# Nanobody design against an Alistipes PepSY-like protein

The target is a putative beta-lactamase-inhibitor-like PepSY-like domain-containing protein from Alistipes.

Target sequence: MGLVSLGVMAGCDDDSKSVKVPAAVQAAFGEMFPAASHVEWEDKGGYMVADFRSAGTVMQAWFDAAGKWYMTEEDISYAELPRAVRTAYEAGDYAAWHVDDVDKLLRNGQETVYVLEVERAEQEFDLYYSEDGVLLREVPDRDGNDDHGDMLPQELSKAISDFIARKYPGARIVDAEREKGNTEVDIIFAGKALEVCFGTGDAWLWTKTGVRLSEVPDVVRRTLQSSQYGTWGIDDVDLYESPDRVWYAIEVEDPQSEREATVRILEDGTLL

Starting nanobody, numbered sequentially: EVQLVESGGGLVQAGGSLRLSCVASGITGTLLFMAWYRQPPGNERDWVATIYGRLAAYADSVKGRFTVSRDNAKNTLYLQMNSLEPEDTATYYCWDALRDIWGQGTLVTVSS

The predicted pose of the binder on its target:
Amino acid sequence: MGLVSLGVMAGCDDDSKSVKVPAAVQAAFGEMFPAASHVEWEDKGGYMVADFRSAGTVMQAWFDAAGKWYMTEEDISYAELPRAVRTAYEAGDYAAWHVDDVDKLLRNGQETVYVLEVERAEQEFDLYYSEDGVLLREVPDRDGNDDHGDMLPQELSKAISDFIARKYPGARIVDAEREKGNTEVDIIFAGKALEVCFGTGDAWLWTKTGVRLSEVPDVVRRTLQSSQYGTWGIDDVDLYESPDRVWYAIEVEDPQSEREATVRILEDGTLL
Amino acid sequence: EVQLVESGGGLVQAGGSLRLSCVASGITGTLLFMAWYRQPPGNERDWVATIYGRLAAYADSVKGRFTVSRDNAKNTLYLQMNSLEPEDTATYYCWDALRDIWGQGTLVTVSS
Repeated sequence: MGLVSLGVMAGCDDDSKSVKVPAAVQAAFGEMFPAASHVEWEDKGGYMVADFRSAGTVMQAWFDAAGKWYMTEEDISYAELPRAVRTAYEAGDYAAWHVDDVDKLLRNGQETVYVLEVERAEQEFDLYYSEDGVLLREVPDRDGNDDHGDMLPQELSKAISDFIARKYPGARIVDAEREKGNTEVDIIFAGKALEVCFGTGDAWLWTKTGVRLSEVPDVVRRTLQSSQYGTWGIDDVDLYESPDRVWYAIEVEDPQSEREATVRILEDGTLL
Repeated sequence: EVQLVESGGGLVQAGGSLRLSCVASGITGTLLFMAWYRQPPGNERDWVATIYGRLAAYADSVKGRFTVSRDNAKNTLYLQMNSLEPEDTATYYCWDALRDIWGQGTLVTVSS
């Protein structure tokens, strides 16, 4: 008695892609989500991705072709957010924005991340929070990809893991992704989100963290004020450290023309 | 160039207290990201505490007994050590994590 169905539930799919789901993936999915309904499969960059419902929750689950589970995204309500995340959002810069969507990302071997899609006057951002309310990243949400494949668990080399453990003891590695040959790692260190970037050969390139303007040295602020950007509004301030220098990257905007610039100033006040 | 000088070490009885200081000189920036490490005799250097802005983190072995703090007006990092145990015996180092600069250390000996 064959228990394998040859009738793939490939309904009419406007994507014009026909996804063949390996038996190992179907078995793993069925074991993890026995009450799943309305299941639709996609191939996203070699991952088998199921969009489905379970117990009234809209979900997306990611597997490799061997049936290994990587991540589940759950569409949750704002009220279902951890108190720490709600508190952090409500105290932050986007508190007046409209929350369009909230996702919970459960990841294999990694801590849970929450994503708030926020909108104001046709601008959209995805805000990524740790479960304890640390804002990890703010990503413009342009038209297109609604999934969070960039949050898929990535294995880090021992060299990268060891560097982070040595330089940032007690840090939690929350996410890692490959971008243009670099590895960018999001960590939480002493309650603060840091982005650590590694290049070729896992060489440390820089670490970035957001800072308040009040934390910027007076000499740096004076350099900005005396520059051509001295009357521009300040949108964002990032502190960078690297093997040989420390600098501030200050994003500014001309209130009249709405032109944007990034001003880079060394910690001693030298304009770059 | 930034230089870090620790002080306040010495001999103390178990259960006692000490306050270590780390004075930074040559600063053109901020002491935003500073830490204390310690090296017990014959052992590797161990992390003790970190301060980053207003936030502090502690190794499990010192949590509740040690407090890190900073006085920006004096360019000084402090480590208040209470309820000291013989296992706290070590050379204590201050580290500027942004600039990767270490002090030369101050010895703490806790007698039983």

All structures and binding outcomes described here are computational predictions, and none comes from an experiment.

## Step 1. Position 98

Phenylalanine in place of Leu98, in the binder's CDR3, greatly weakens predicted binding relative to the parent (the best design so far, here the starting one). Leu98 lies against target Leu239 and Glu241, whereas the variant cannot be placed on the target with confidence. A larger, rigid ring may not fit there. The change is dropped.

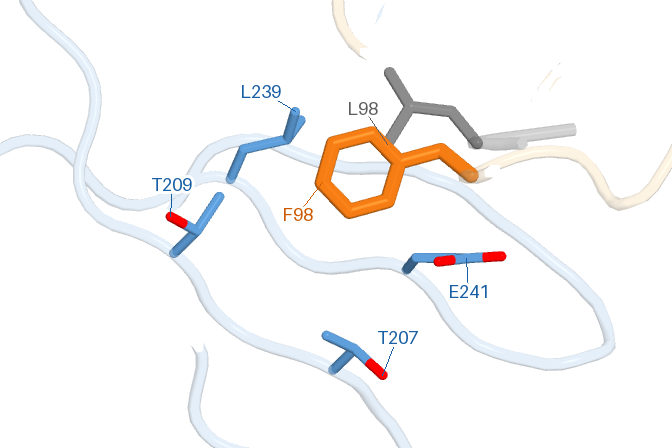
Phenylalanine in place of Leu98 near target Thr207, Thr209, Leu239 and Glu241, with the old side chain gray, the new one orange and target residues blue. These views use one predicted model apiece and draw its polar contacts as dashes; a bond that most other predictions lack is treated as absent in the text.

## Step 2. Position 30

With serine in place of Thr30 in CDR1, predicted affinity rises. Thr30 only grazes target Glu215 and Tyr248, while Ser30 hydrogen-bonds to target Glu267. The pose also shifts: binder Leu32 reaches target Leu239 and Val246, and binder Phe33 trades target Phe189 for Lys167. Both side chains have a hydroxyl, so the gain may come from the repositioning as much as from the bond. This design becomes the parent.

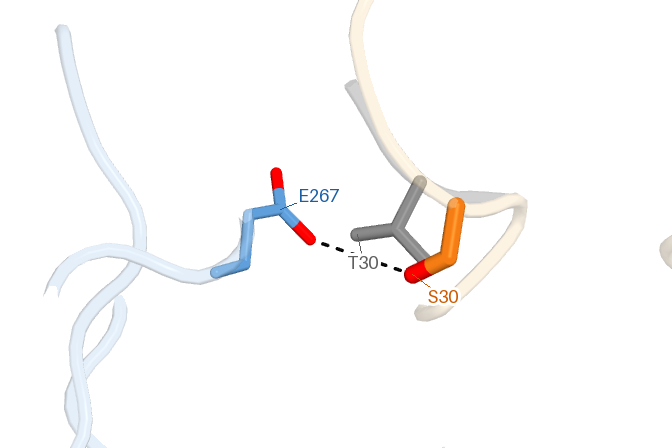
Serine in place of Thr30 beside target Glu267, with the old binder laid onto the new pose.

## Step 3. Positions 33 and 95

Tryptophan in place of Phe33 in CDR1, together with glutamate in place of Trp95 in CDR3, has a large negative predicted effect. In the parent, Phe33 contacts target Lys167, Tyr168 and Glu241, and Trp95 rests on target Arg166. The variant has no reliable pose. Crowding at 33 or loss of the ring at 95 could be responsible, but the two cannot be separated. Neither change is kept.

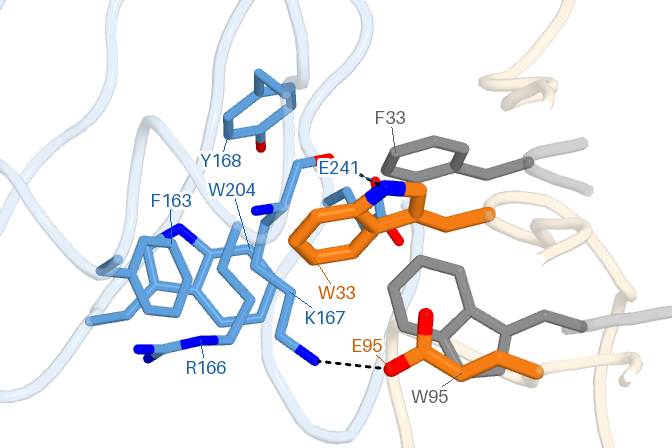
Tryptophan in place of Phe33 and glutamate in place of Trp95, near target Arg166, Lys167, Tyr168 and Glu241.

## Step 4. Position 52

The design with leucine in place of Tyr52 in CDR2 ranks far lower. Tyr52 packs against target Phe189 and Glu241, but the shorter leucine only brushes Phe189, Leu194 and Thr209. Binder Arg54 gains contacts with target Arg212 and Glu215, yet Ser30 loses its bond to target Glu267 and Leu32 leaves target Val246. This parent appears to need the tyrosine to hold its pose, and it is retained.

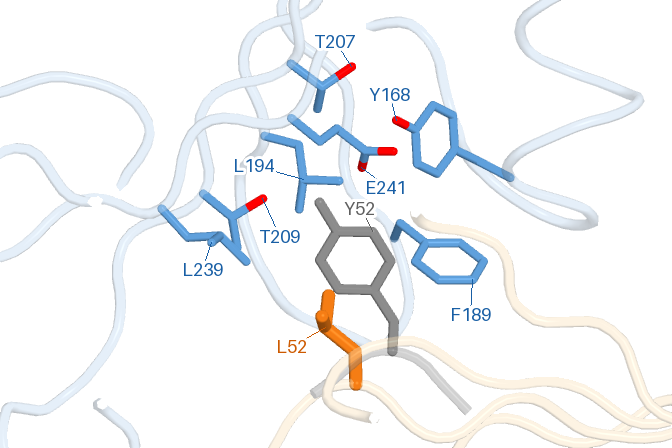
Leucine in place of Tyr52, near target Phe189, Leu194, Thr209 and Glu241.

## Step 5. Position 33

Asparagine in place of Phe33 is predicted to strengthen binding. The ring's packing against target Lys167, Tyr168 and Glu241 gives way to a hydrogen bond with the Lys167 backbone. Binder Tyr52 now contacts Tyr168 and hydrogen-bonds to Glu241, which binder Leu32 also reaches, although Leu55 and Leu98 lose some packing. The small amide plausibly suits this polar spot and leaves its neighbors more room. Asn33 is carried forward.

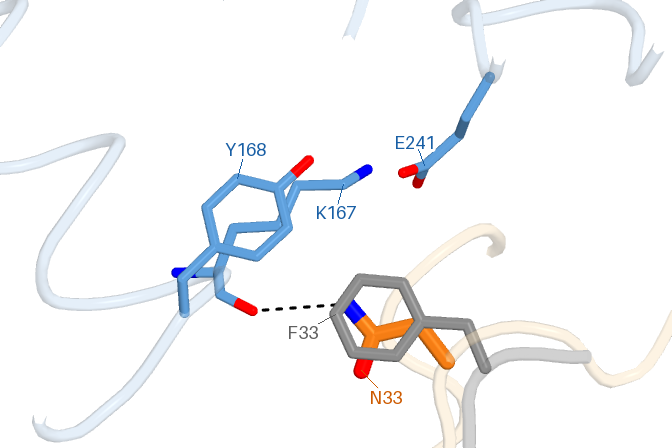
Asparagine in place of Phe33, with target Lys167, Tyr168 and Glu241.

## Step 6. Positions 53 and 56

Predicted binding is stronger with phenylalanine in place of Gly53 and leucine in place of Ala56, both in CDR2. Gly53 has no persistent contact, whereas Phe53 lies against target Val211, Glu215 and Leu239. Residue 56 only skims target Ala190 before and after. Binder Tyr52 moves its hydrogen bond from target Glu241 to Thr209, and binder Leu98 meets target Trp204. Covering a largely nonpolar patch with a ring is a plausible explanation, but neither change is tested alone. Both enter the parent.

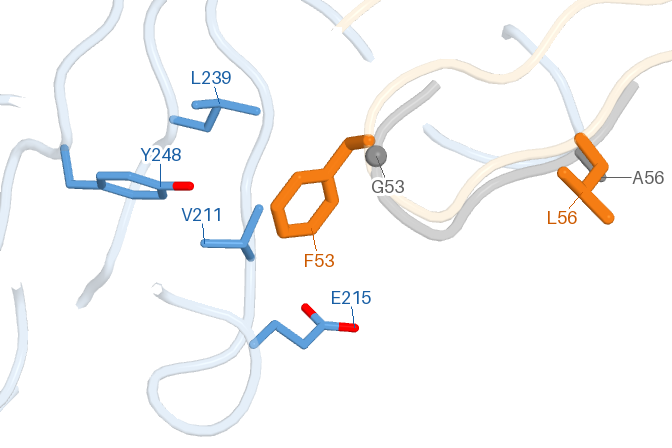
Phenylalanine in place of Gly53 and leucine in place of Ala56, with target Val211, Glu215, Leu239 and Tyr248.

## Step 7. Position 54

Glutamine in place of Arg54 in CDR2 leaves predicted affinity essentially unchanged. Both side chains lie against target Glu215, and the arginine forms no salt bridge with it, which suggests that the positive charge contributes little. The parent keeps Arg54.

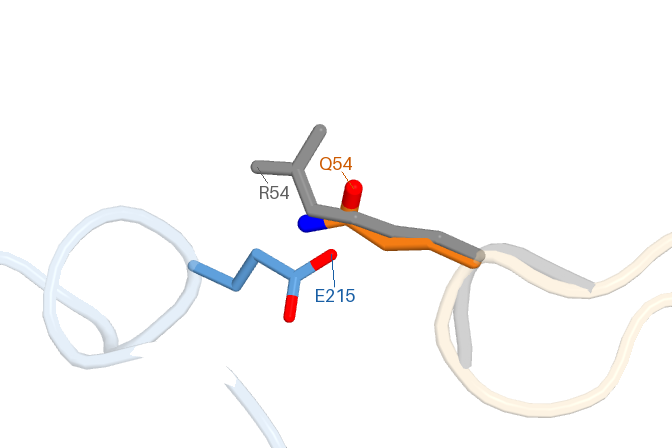
Glutamine in place of Arg54 beside target Glu215.

## Step 8. Position 52

With leucine in place of Tyr52, now in the parent from step 6, the design ranks about the same. Leucine keeps the packing against target Tyr168 and Phe189 but gives up Leu194, Glu241 and Thr209, including the hydrogen bond to Thr209. The same change is very costly in step 4, so the residues acquired since then (Asn33, Phe53 and Leu56) may make the pose less dependent on tyrosine. The change is not adopted.

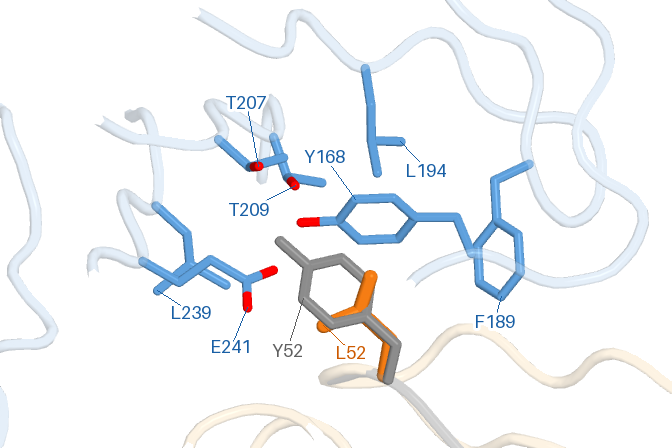
Leucine in place of Tyr52, with target Tyr168, Phe189, Leu194, Thr209 and Glu241.

## Step 9. Position 98

The predicted effect of threonine in place of Leu98 is neutral. Leucine's contact with target Trp204 is replaced by packing and a hydrogen bond with target Glu241, while binder Tyr52 loses its own contact with that glutamate. The polar gain may simply offset the lost packing. Leu98 stays.

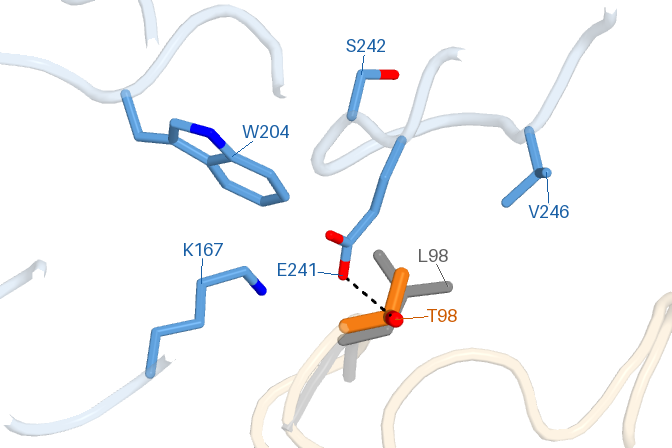
Threonine in place of Leu98, near target Trp204 and Glu241.

## Step 10. Position 32

Predicted affinity falls with alanine in place of Leu32 in CDR1. Leucine covers target Glu241 and Val246, while alanine makes no lasting contact. Binder Phe53 picks up those residues but leaves target Val211, and binder Tyr52 bonds to Glu241 instead of Thr209. The neighbors seem to move toward the vacated space without making up for leucine's nonpolar bulk. The change is discarded.

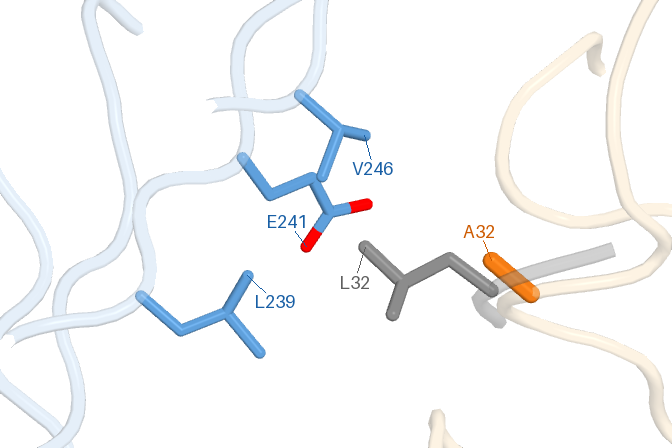
Alanine in place of Leu32, with target Leu239, Glu241 and Val246.

## Step 11. Position 30

Lysine in place of Ser30 makes no clear difference to predicted binding. Ser30 hydrogen-bonds to target Glu267 through both side chain and backbone, whereas lysine rests against it without a salt bridge, despite the opposite charges. Serine's bonds therefore appear dispensable in this parent, which is left as it is.

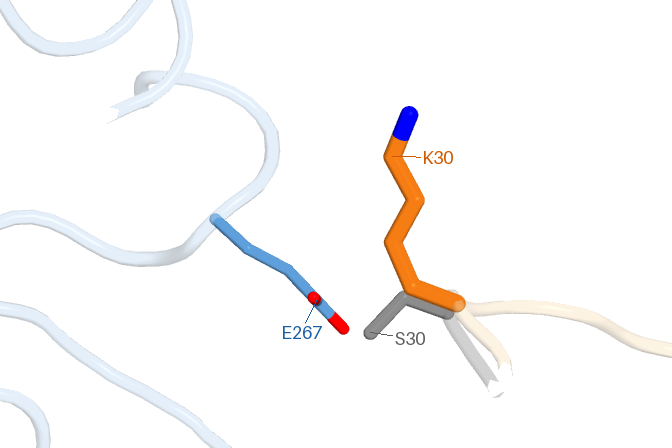
Lysine in place of Ser30 beside target Glu267.

## Step 12. Position 98

Asparagine in place of Leu98 ranks level with the parent. Like threonine, it exchanges the contact with target Trp204 for a hydrogen bond to target Glu241. The position thus seems to accept small polar residues as readily as leucine. The failure of phenylalanine could reflect its size, although that result comes from a different parent. Leu98 is retained.

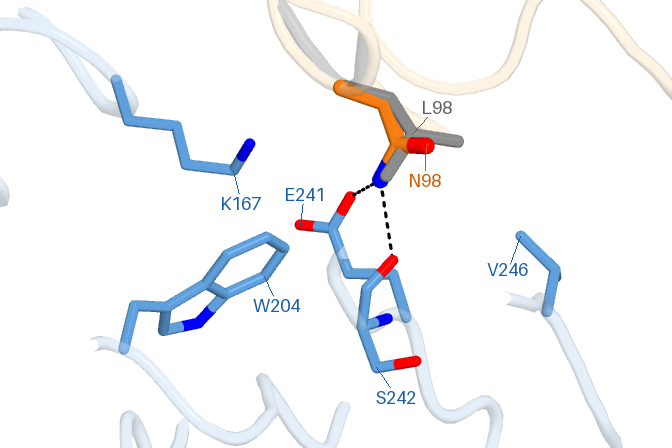
Asparagine in place of Leu98, near target Trp204 and Glu241.

## Step 13. Positions 52 and 56

Combining leucine in place of Tyr52 with isoleucine in place of Leu56 leaves predicted binding about as strong. As in step 8, Leu52 keeps only target Tyr168 and Phe189. Ile56, like leucine, has just a glancing contact with target Ala190, and binder Phe53 adds target Tyr248. The matching outcome suggests that side-chain branching at 56 matters little. Neither change is carried forward.

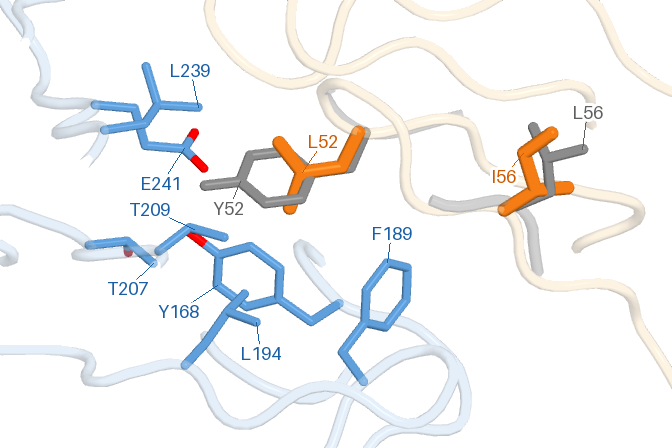
Leucine in place of Tyr52 and isoleucine in place of Leu56, with target Tyr168, Phe189, Leu194 and Thr209.

## Step 14. Position 54

With glutamate in place of Arg54, predicted affinity holds steady. The new side chain still lies against target Glu215, although both are acidic. Positive, neutral and negative residues all fare alike here, perhaps because their tips can point into solvent. The parent is unchanged.

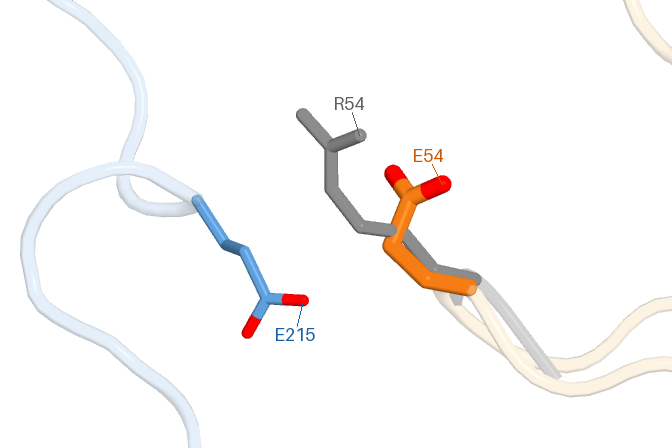
Glutamate in place of Arg54 beside target Glu215.

## The best design

The best design is the one from step 6, carrying Ser30, Asn33, Phe53 and Leu56. It ranks far higher than the starting nanobody, and its interface is predicted with confidence.

Final sequence: EVQLVESGGGLVQAGGSLRLSCVASGITGSLLNMAWYRQPPGNERDWVATIYFRLLAYADSVKGRFTVSRDNAKNTLYLQMNSLEPEDTATYYCWDALRDIWGQGTLVTVSS

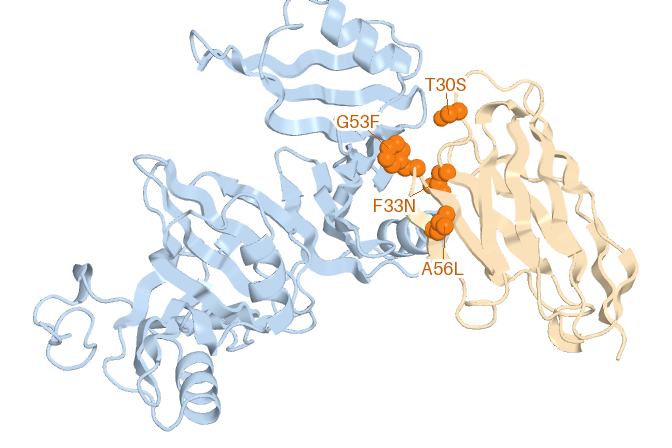
The final complex, with the target pale blue, the binder pale orange and the side chains that differ from the start as orange spheres.

## What the predictions favor

The predictions favor nonpolar coverage of the target's strands and adjoining loops. Binder position 32 needs a side chain with leucine's reach to cover target Glu241 and Val246. Phe53 covers target Val211, Glu215 and Leu239, although its benefit is seen only together with Leu56. Position 52 contacts target Tyr168 and Phe189, and tyrosine is the safer choice because leucine matches it only in the later parent. Binder Thr50, Leu55 and Ala57 also surround Phe189, and framework Trp47 rests on target Pro169, but these positions are untested.

Near target Arg166 and Lys167, asparagine is preferred to phenylalanine at binder position 33, though its hydrogen bond is not a persistent feature of the final model. Binder Trp95 lies against Arg166, Asp100 forms a salt bridge with it, and Ala97 makes a backbone hydrogen bond to Lys167; none is varied alone. At binder position 30, serine is favored over threonine, and lysine later does as well as serine. Position 98 accepts leucine, threonine or asparagine, and charge at 54 makes little predicted difference.

The changes to avoid, each judged in the parent where it is tried, are phenylalanine at 98, tryptophan at 33 combined with glutamate at 95, alanine at 32, and leucine at 52 before the changes at 33, 53 and 56 are in place.